The target is ribosome-binding factor A from a candidate division Zixibacteria bacterium, a protein whose family helps the small ribosomal subunit mature. The site spans the edge of a β-sheet, the adjoining loops and nearby helices, and the binder is a helical minibinder of 91 residues.

Target sequence: MREFSRKDRLSDQIKRETADILQNVLKDPRIGFVTITDVELTNDLRYAKIFYSVLGDESEKAQTGKALSNSLGVIQSELARRLNIRKAPLISFHLDTSAEYGAKMEKLFKKIEEERNERDDEGNSSRE

Starting binder sequence: DLEELLKILERFAYILEDQVQNFRKKSGGDSDESLKKLFEEIEKRVENVYELKDKGTKESLKRALRSLKEAYRKARRLSRYIRRALRRRNQ

A model of the two together, with the target as the first chain:
């Protein structure tokens, strides 16, 4: 049984509205290619950590982070307007790293390959 | 663990698909055939991974593993391609 709290509903709304703001209000190409991956809202609903991802190298991630930081006031203001609540959460942007995905993936690929090779070695390597 | 690997790749494919759609919007429609083909290849591989996972056989899991590695490699190529396209527009 799934339950949706007020916190969960507001977090989802922040995710949708922030993504729309980045795509349609801010016309910066570096911001427009940001994917909002998660929103962590405090229990008192006063602070929202907005996680984003950029597929690119460290230079591209840095440029995107700076662009988001420079636009934070505009994003905050527009989000507050769209949420239409007295006290909109203060937002902050946090990189959801693609380097972490890559490293995790390579570790998992290695582990799976080693498990497969051990099975194959047991079957084949005893020929001599 | 294959289930963890599939979760990671699903999230990566979601991110990539979202970024691809946003690039198409900002280009005023997709006129680059090479980019379109690369998007379609990644989407097809992700869908095939779901099908192979649902079968749950030893052979389907081996194919899912290979397809995931190839989808990951293609997603990195797409990311570089998108960055180059953005740089050309901003010069």
């Amino acid at each position: 049984m799934r339950e949706f709290s007020r916190k969960d509903r507001l977090s989802d709304q922040i995710k949708r509205e922030t993504a729309d703001i980045l795509q349609n209000v801010l016309k910066d190409p570096r911001i427009g290619f940001v994917t909002i991956t998660d929103v962590e809202l405090t229990n008192d609903l006063r602070y929202a950590k907005i996680f984003y991802s950029v597929l690119g190298d460290e230079s591209e991630k840095a440029q995107t982070g700076k662009a988001l930081s420079n636009s934070l006031g505009v994003i905050q203001s527009e989000l507050a307007r769209r949420l239409n609540i007295r006290k909109a959460p203060l937002i902050s942007f946090h990189l959801d790293t693609s380097a972490e995905y890559g490293a995790k993936m390579e570790k998992l690929f290695k582990k799976i390959e080693e498990e497969r090779n051990e099975r194959d070695d047991e079957g084949n390597s005893s020929r001599e | 663990d294959l289930e963890e690997l599939l979760k990671i790749l699903e999230r990566f494919a979601y991110i990539l698909e979202d970024q691809v759609q946003n690039f198409r919007k900002k280009s005023g429609g997709d006129s680059d055939e090479s980019l379109k083909k690369l998007f379609e290849e990644i989407e097809k591989r992700v869908e095939n991974v779901y099908e192979l996972k649902d079968k749950g056989t030893k052979e389907s899991l081996k194919r899912a593993l290979r397809s995931l590695k190839e989808a990951y490699r293609k997603a990195r190529r797409l990311s570089r391609y998108i960055r180059r396209a953005l740089r050309r527009r901003n010069q």

Every structure is computed, and every verdict on binding comes from a predicted interface, not a measurement. At the start, binder helix 1 runs across target Phe33, Thr35, Thr37 and Tyr101, while helix 3 reaches Phe33, Leu55, Glu60 and Phe109. Each trial mutates the baseline, the best design so far, and is compared with it.

Trial 1 introduces Y14K/R83M, and computed binding goes down. In the baseline, binder Tyr14 on helix 1 grazes target Lys15, Thr35 and Ile36, and Arg83 on helix 3 rests against target Glu60. The variant has no reliable pose. It puts a positive charge near Lys15 and removes one near Glu60, and either change could be responsible.

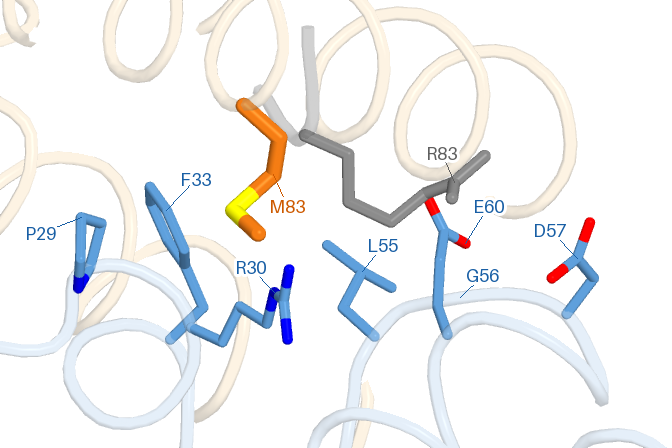
R83M near target Phe33, Leu55 and Glu60, with the old side chain gray, the new one orange and target residues blue. Each close-up shows one of several predicted models, with close polar atoms joined by dashes; only those that persist from model to model count as bonds in the text.

In trial 2, K62Y gives a poorer predicted binder. Binder Lys62, on helix 3, only brushes target Arg116, and the tyrosine variant cannot be placed with confidence. So faint a contact does not explain the drop.

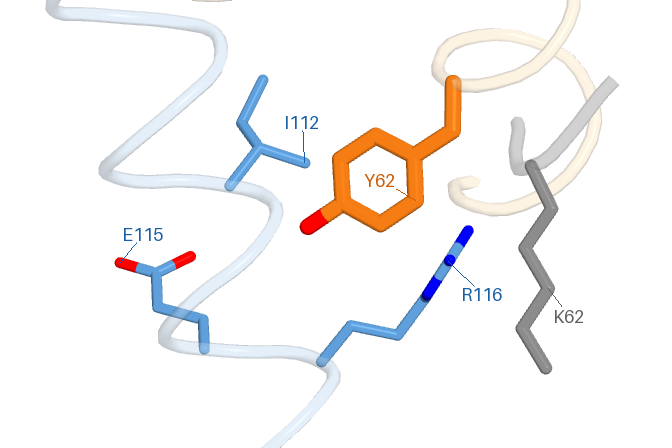
K62Y overlaid on the earlier pose, beside target Ile112, Glu115 and Arg116.

L9F, in trial 3, ranks lower than the baseline. Binder Leu9 on helix 1 has no persistent contact with the target, and the variant's pose is uncertain. The larger ring might disturb the binder's own packing, but the contacts offer no explanation.

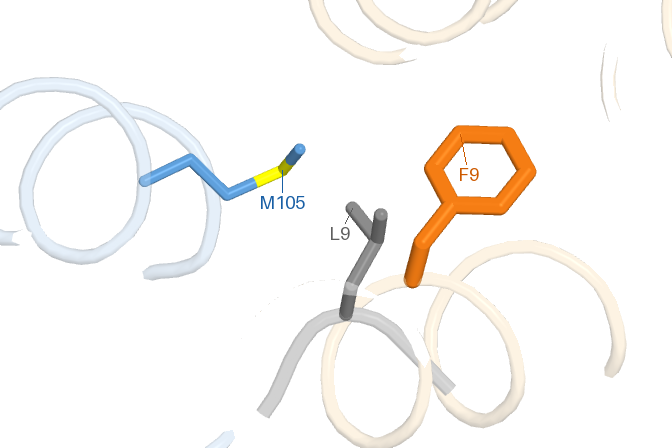
L9F with target Met105.

Trial 4 combines L68M/R83Y on helix 3, and computed binding falls. Binder Leu68 makes no lasting target contact, whereas Arg83 lies against target Glu60. No dependable pose emerges. As in trial 1, losing the positive charge beside the glutamate is a plausible cost, but the second mutation prevents a firm assignment.

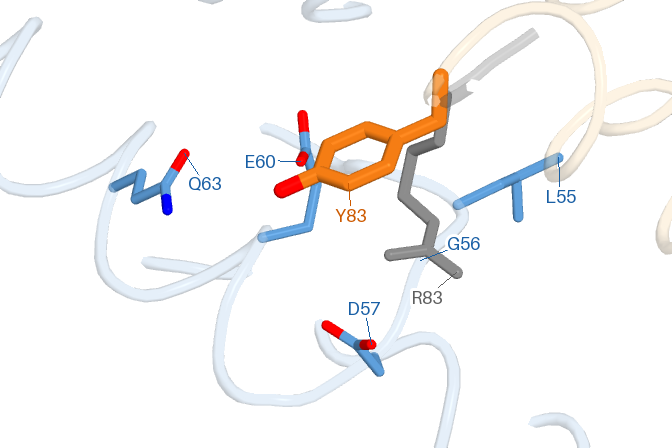
R83Y laid onto the earlier pose, near target Leu55, Asp57 and Glu60.

With R11K/N22Q in trial 5, computed binding goes up. Both positions are on helix 1. Binder Arg11 forms a salt bridge with target Asp96, hydrogen-bonds to Thr37 and Tyr101, and packs against the Tyr101 ring; Lys11 keeps only the salt bridge. Binder Asn22 rests on target Gln23, whereas Gln22 packs against Phe33 and hydrogen-bonds to the backbone of Val34. Elsewhere, binder Lys26 loses touch with target Gly32.

Glutamine is one methylene longer than asparagine, which may let its amide reach the backbone at the sheet's edge. Neither mutation is tested alone, so the gain belongs to the pair. This variant becomes the baseline.

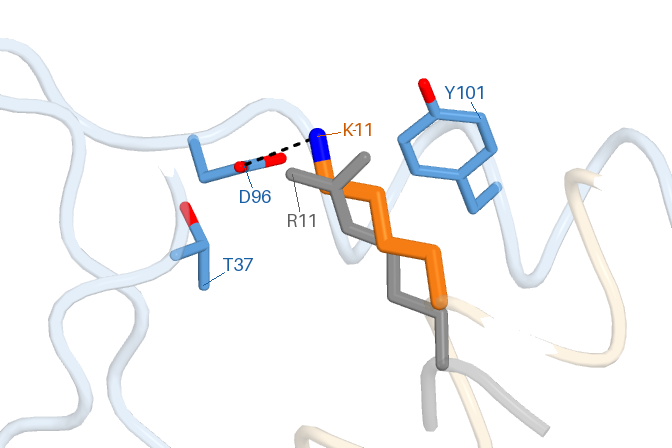
R11K with target Thr37, Asp96 and Tyr101.

Trial 6, L68Y/S79Y, yields a poorer predicted binder. In the new baseline these helix 3 residues make only glancing contacts, binder Leu68 with target Met105 and Ser79 with target Leu55. The variant's placement is unreliable. Two bulky rings may crowd the binder's core or the interface, though the contacts cannot show which.

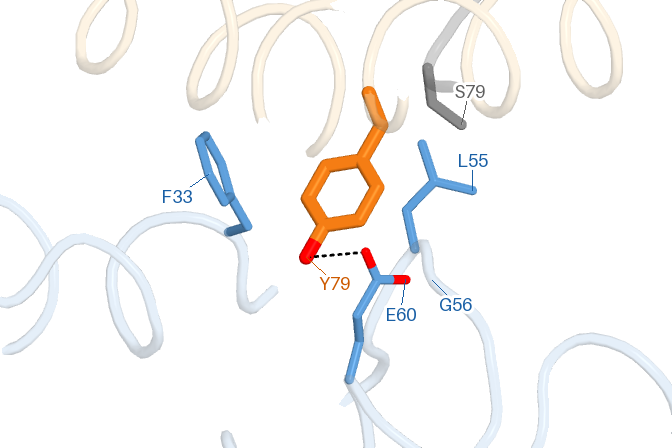
S79Y near target Phe33, Leu55, Gly56 and Glu60.

For Q22R/S79D in trial 7, computed binding drops sharply. The mutations replace binder Gln22, which engages target Phe33 and the Val34 backbone, and Ser79, which skims target Leu55. The prediction settles on no trustworthy pose. Arginine may be too long or too highly charged for the glutamine's place, and aspartate brings a negative charge near a hydrophobic leucine and the acidic Glu60. Their effects cannot be separated.

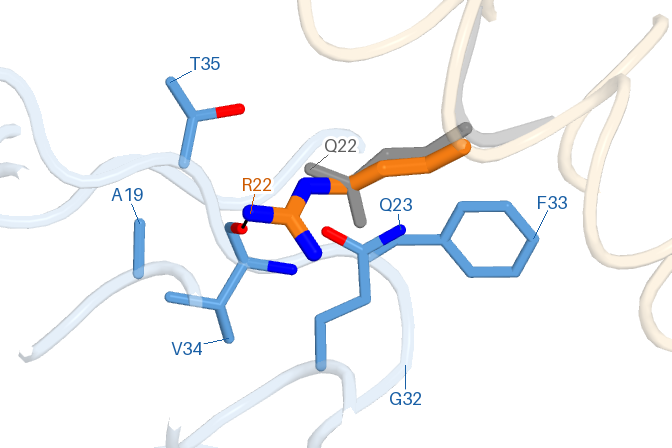
Q22R with target Gln23, Phe33, Val34 and Thr35.

Trial 8 makes the single mutation Q19E, which ranks far lower. In the baseline, binder Gln19 on helix 1 hydrogen-bonds to target Thr35 and to the backbone of Ser53 and Leu55, and it packs against Val54 and Leu55. The glutamate variant lacks a credible pose. Glutamate has nearly the same shape, but it is charged and its side chain cannot donate a hydrogen bond. The likely penalty is the burial of a carboxylate among backbone groups and hydrophobic side chains.

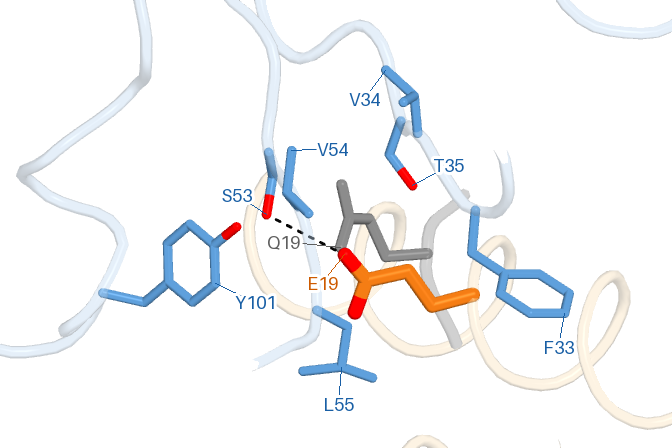
Q19E with target Thr35, Ser53, Val54 and Leu55.

Y14V/R66G lowers computed binding in trial 9. Binder Tyr14 packs against target Thr35, and Arg66 on helix 3 lightly touches target Phe109; neither replacement keeps a regular contact. The variant also loses the salt bridge from binder Lys11 to target Asp96, the packing of Ile15 on target Ser53 and the hydrogen bond from Gln19 to target Thr35. These losses suggest that helix 1 sits less snugly. Valine's short reach could be the cause, as could glycine's tendency to loosen a helix.

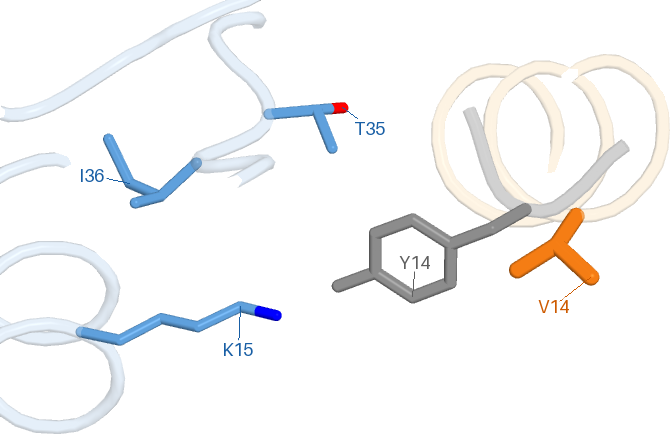
Y14V with target Lys15, Thr35 and Ile36.

In trial 10, D1W/D18E ranks below the baseline. Binder Asp1, at the N-terminus, has no stable target contact, while Asp18 on helix 1 both hydrogen-bonds to target Thr35 and packs against it. The variant's binding mode is unresolved. Glutamate preserves the charge but may overshoot the threonine hydroxyl, although an effect of the tryptophan cannot be excluded.

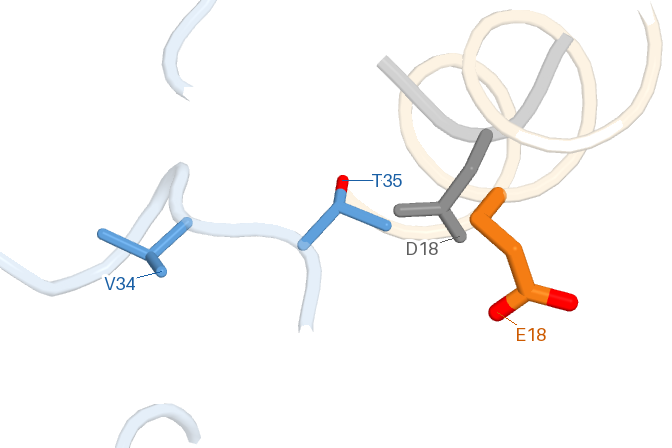
D18E with target Val34 and Thr35.

Trial 11 pairs I15A/R83L, and the result is a poorer predicted binder. Binder Ile15 on helix 1 covers target Thr37 and Ser53. In this baseline, Arg83 makes a salt bridge with target Glu60 and a hydrogen bond to the Leu55 backbone. No convincing pose is found for the variant. Alanine would cover less of the sheet, and leucine's side chain can make neither polar interaction. All three uncharged replacements of Arg83 rank lower, but each comes with another mutation.

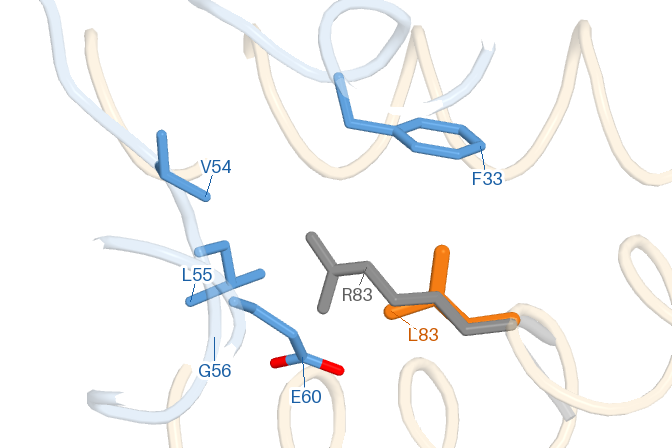
R83L superimposed on the earlier pose, near target Phe33, Leu55 and Glu60.

With L5I/Q19N in trial 12, computed binding rises sharply. Binder Leu5, near the start of helix 1, packs against target Leu108, and Ile5 reaches Phe109 as well. Asn19 retains the hydrogen bond to target Thr35 and the packing on Leu55, but gives up Gln19's backbone hydrogen bonds and its contact with Val54. Elsewhere, binder Lys11 gains a hydrogen bond to target Tyr101 and Tyr14 gains packing on target Lys15, while Leu86 leaves target Phe33.

The backbone bonds at position 19 thus appear dispensable, which supports charge as the problem in trial 8. A shorter neutral amide may let the helix settle better, and isoleucine may fit the hydrophobic patch better, but neither is isolated. Both mutations are carried into the new baseline.

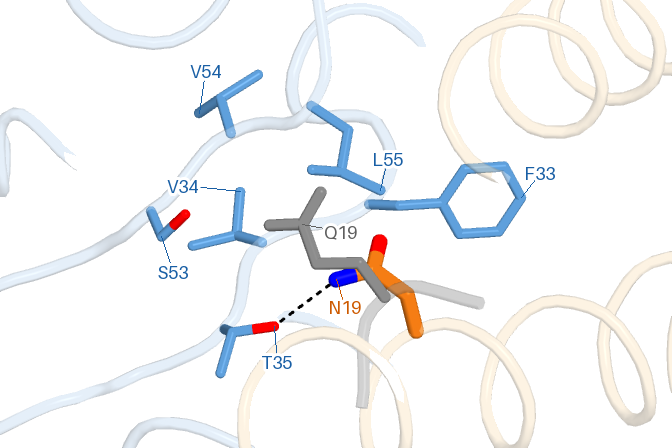
Q19N with target Thr35, Ser53, Val54 and Leu55.

Q22E, in trial 13, is a much poorer predicted binder. Binder Gln22 packs against target Gln23 and Phe33 and hydrogen-bonds to the Val34 backbone. Glu22 keeps the packing, but its hydrogen bond goes to Gln23 instead. A carboxylate cannot donate to a backbone carbonyl, which probably accounts for the lost bond. Together with trial 7, this suggests that the position needs a neutral donor of the right length.

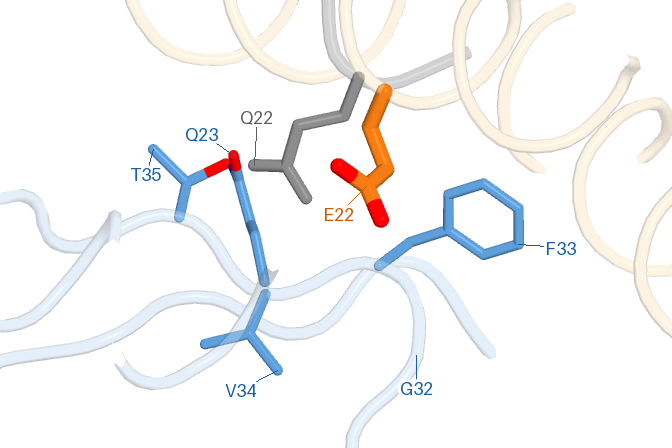
Q22E with target Gln23, Phe33 and Val34.

Trial 14 applies D1N/F23T, and computed binding goes down steeply. Binder Asp1 still makes no consistent target contact, whereas Phe23 on helix 1 lies against target Phe33. The variant cannot be positioned reliably. Trading an aromatic partner for a small polar side chain is the likelier cause, though this trial does not isolate it.

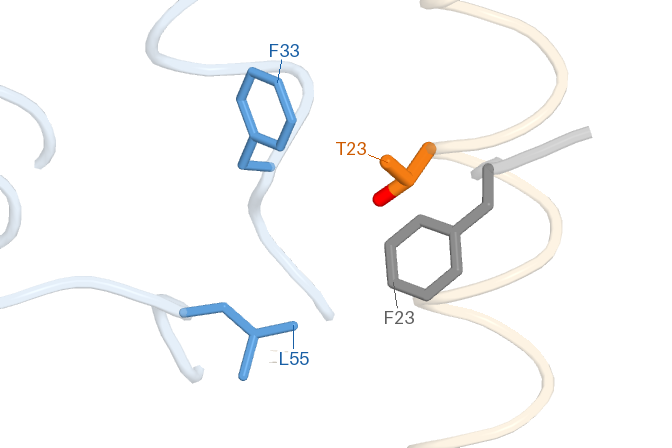
F23T with target Phe33 and Leu55.

In trial 15, Y14I ranks far below the baseline. Binder Tyr14 packs against target Lys15 and Thr35, but Ile14 holds no steady contact, and binder Lys11 loses its hydrogen bond to target Tyr101. Hydrophobicity alone is apparently not enough here. The reach and flat face of the ring seem to matter, consistent with the lower ranks of the lysine and valine variants.

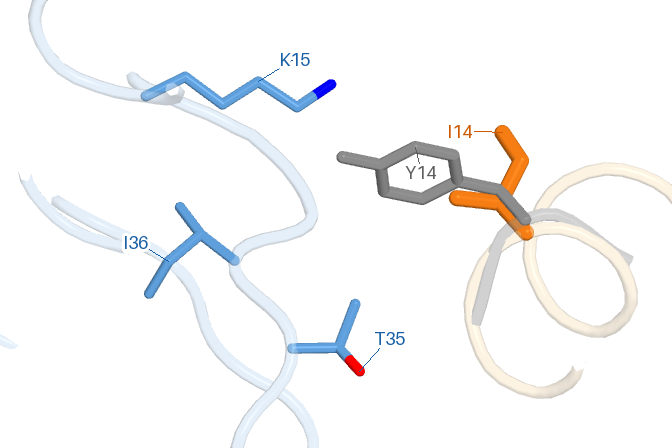
Y14I with target Lys15, Thr35 and Ile36.

F12M, in trial 16, gives a better predicted binder. Binder Phe12 on helix 1 packs against target Tyr101, Gly102 and Met105, whereas Met12 rests on Ala99. Binder Lys11 loses its hydrogen bond to target Tyr101, and Lys58 no longer packs on target Ile112. The contacts alone do not explain the gain, although flexible methionine may fit against this target helix more easily than a rigid ring. The mutation joins the baseline.

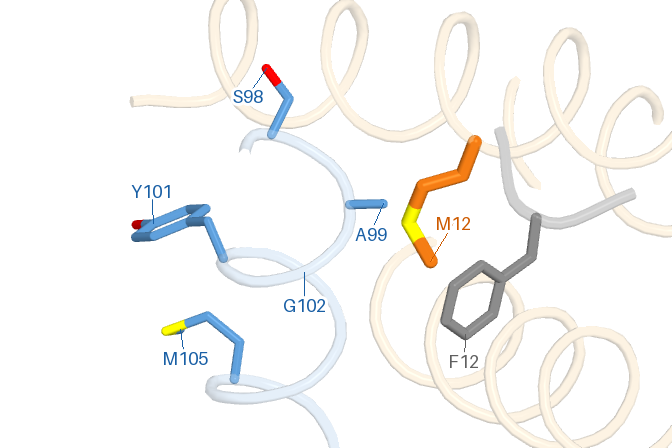
F12M with target Ala99, Tyr101, Gly102 and Met105.

Trial 17 reverses a charge with K58E, and computed binding is essentially unchanged. Binder Lys58 on helix 3 has no sustained target contact, and Glu58 only grazes target Ile112, Glu113 and Arg116. Binder Ile5 gains packing on target Met105. Position 58 seems too peripheral for its charge to matter much, and the baseline is retained.

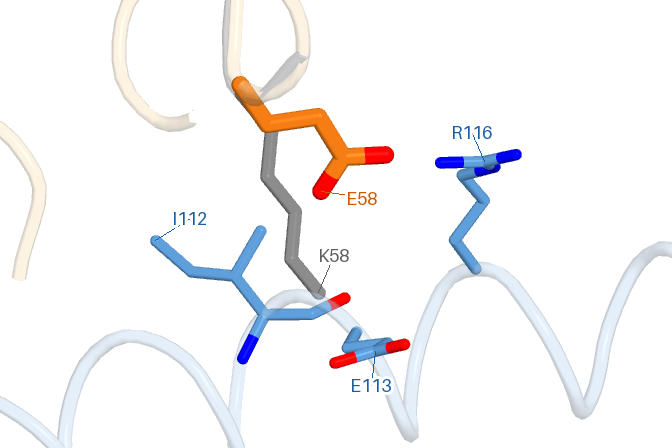
K58E near target Ile112, Glu113 and Arg116, with the old binder laid onto the new pose.

The best design is the trial 16 variant, which carries L5I/R11K/F12M/Q19N/N22Q. It ranks far above the starting design, and its interface is predicted with confidence.

Final binder sequence: DLEEILKILEKMAYILEDNVQQFRKKSGGDSDESLKKLFEEIEKRVENVYELKDKGTKESLKRALRSLKEAYRKARRLSRYIRRALRRRNQ

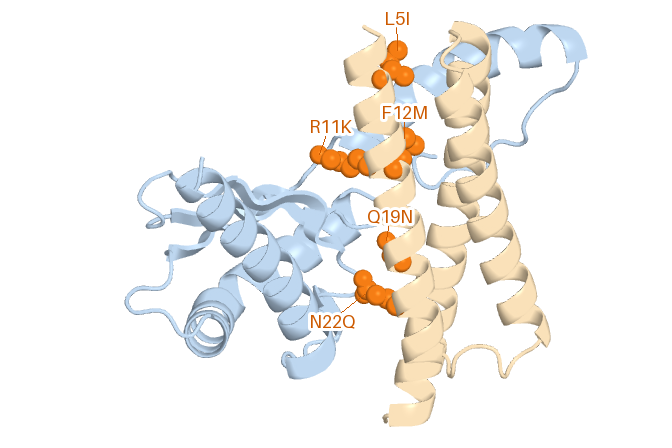
The final complex, with the target pale blue, the binder pale orange and the side chains that differ from the start as orange spheres.

The predictions favor a binder that lays helix 1 along the edge of the target's sheet, with neutral amides at positions 19 and 22. Binder Asn19 and Asp18 hydrogen-bond to target Thr35, and Gln22 reaches the Val34 backbone. Around them, the favored design has a tyrosine at 14 against target Lys15 and Thr35, an isoleucine at 15 over Thr37 and Ser53, and a phenylalanine at 23 on Phe33. Methionine is preferred to phenylalanine at 12, beside target Ala99, and isoleucine at 5 is supported only jointly with Asn19.

Positive side chains meet the target's acids, with binder Lys11 at Asp96 and Arg80 and Arg83 at Glu60. Helix 3 also covers target Phe33 with Ile82, and target Leu55 with Tyr72 and Arg76, though those three binder residues are untested.

The clearest changes to avoid, by these predictions, are glutamate at 19 or 22 and isoleucine in place of Tyr14. Paired mutations also argue, less firmly, against shrinking Ile15 or Phe23, lengthening Asp18 or removing the charge at 83. New aromatic rings at 9 and 62 lower computed binding too, so a position with little target contact is not necessarily free to change.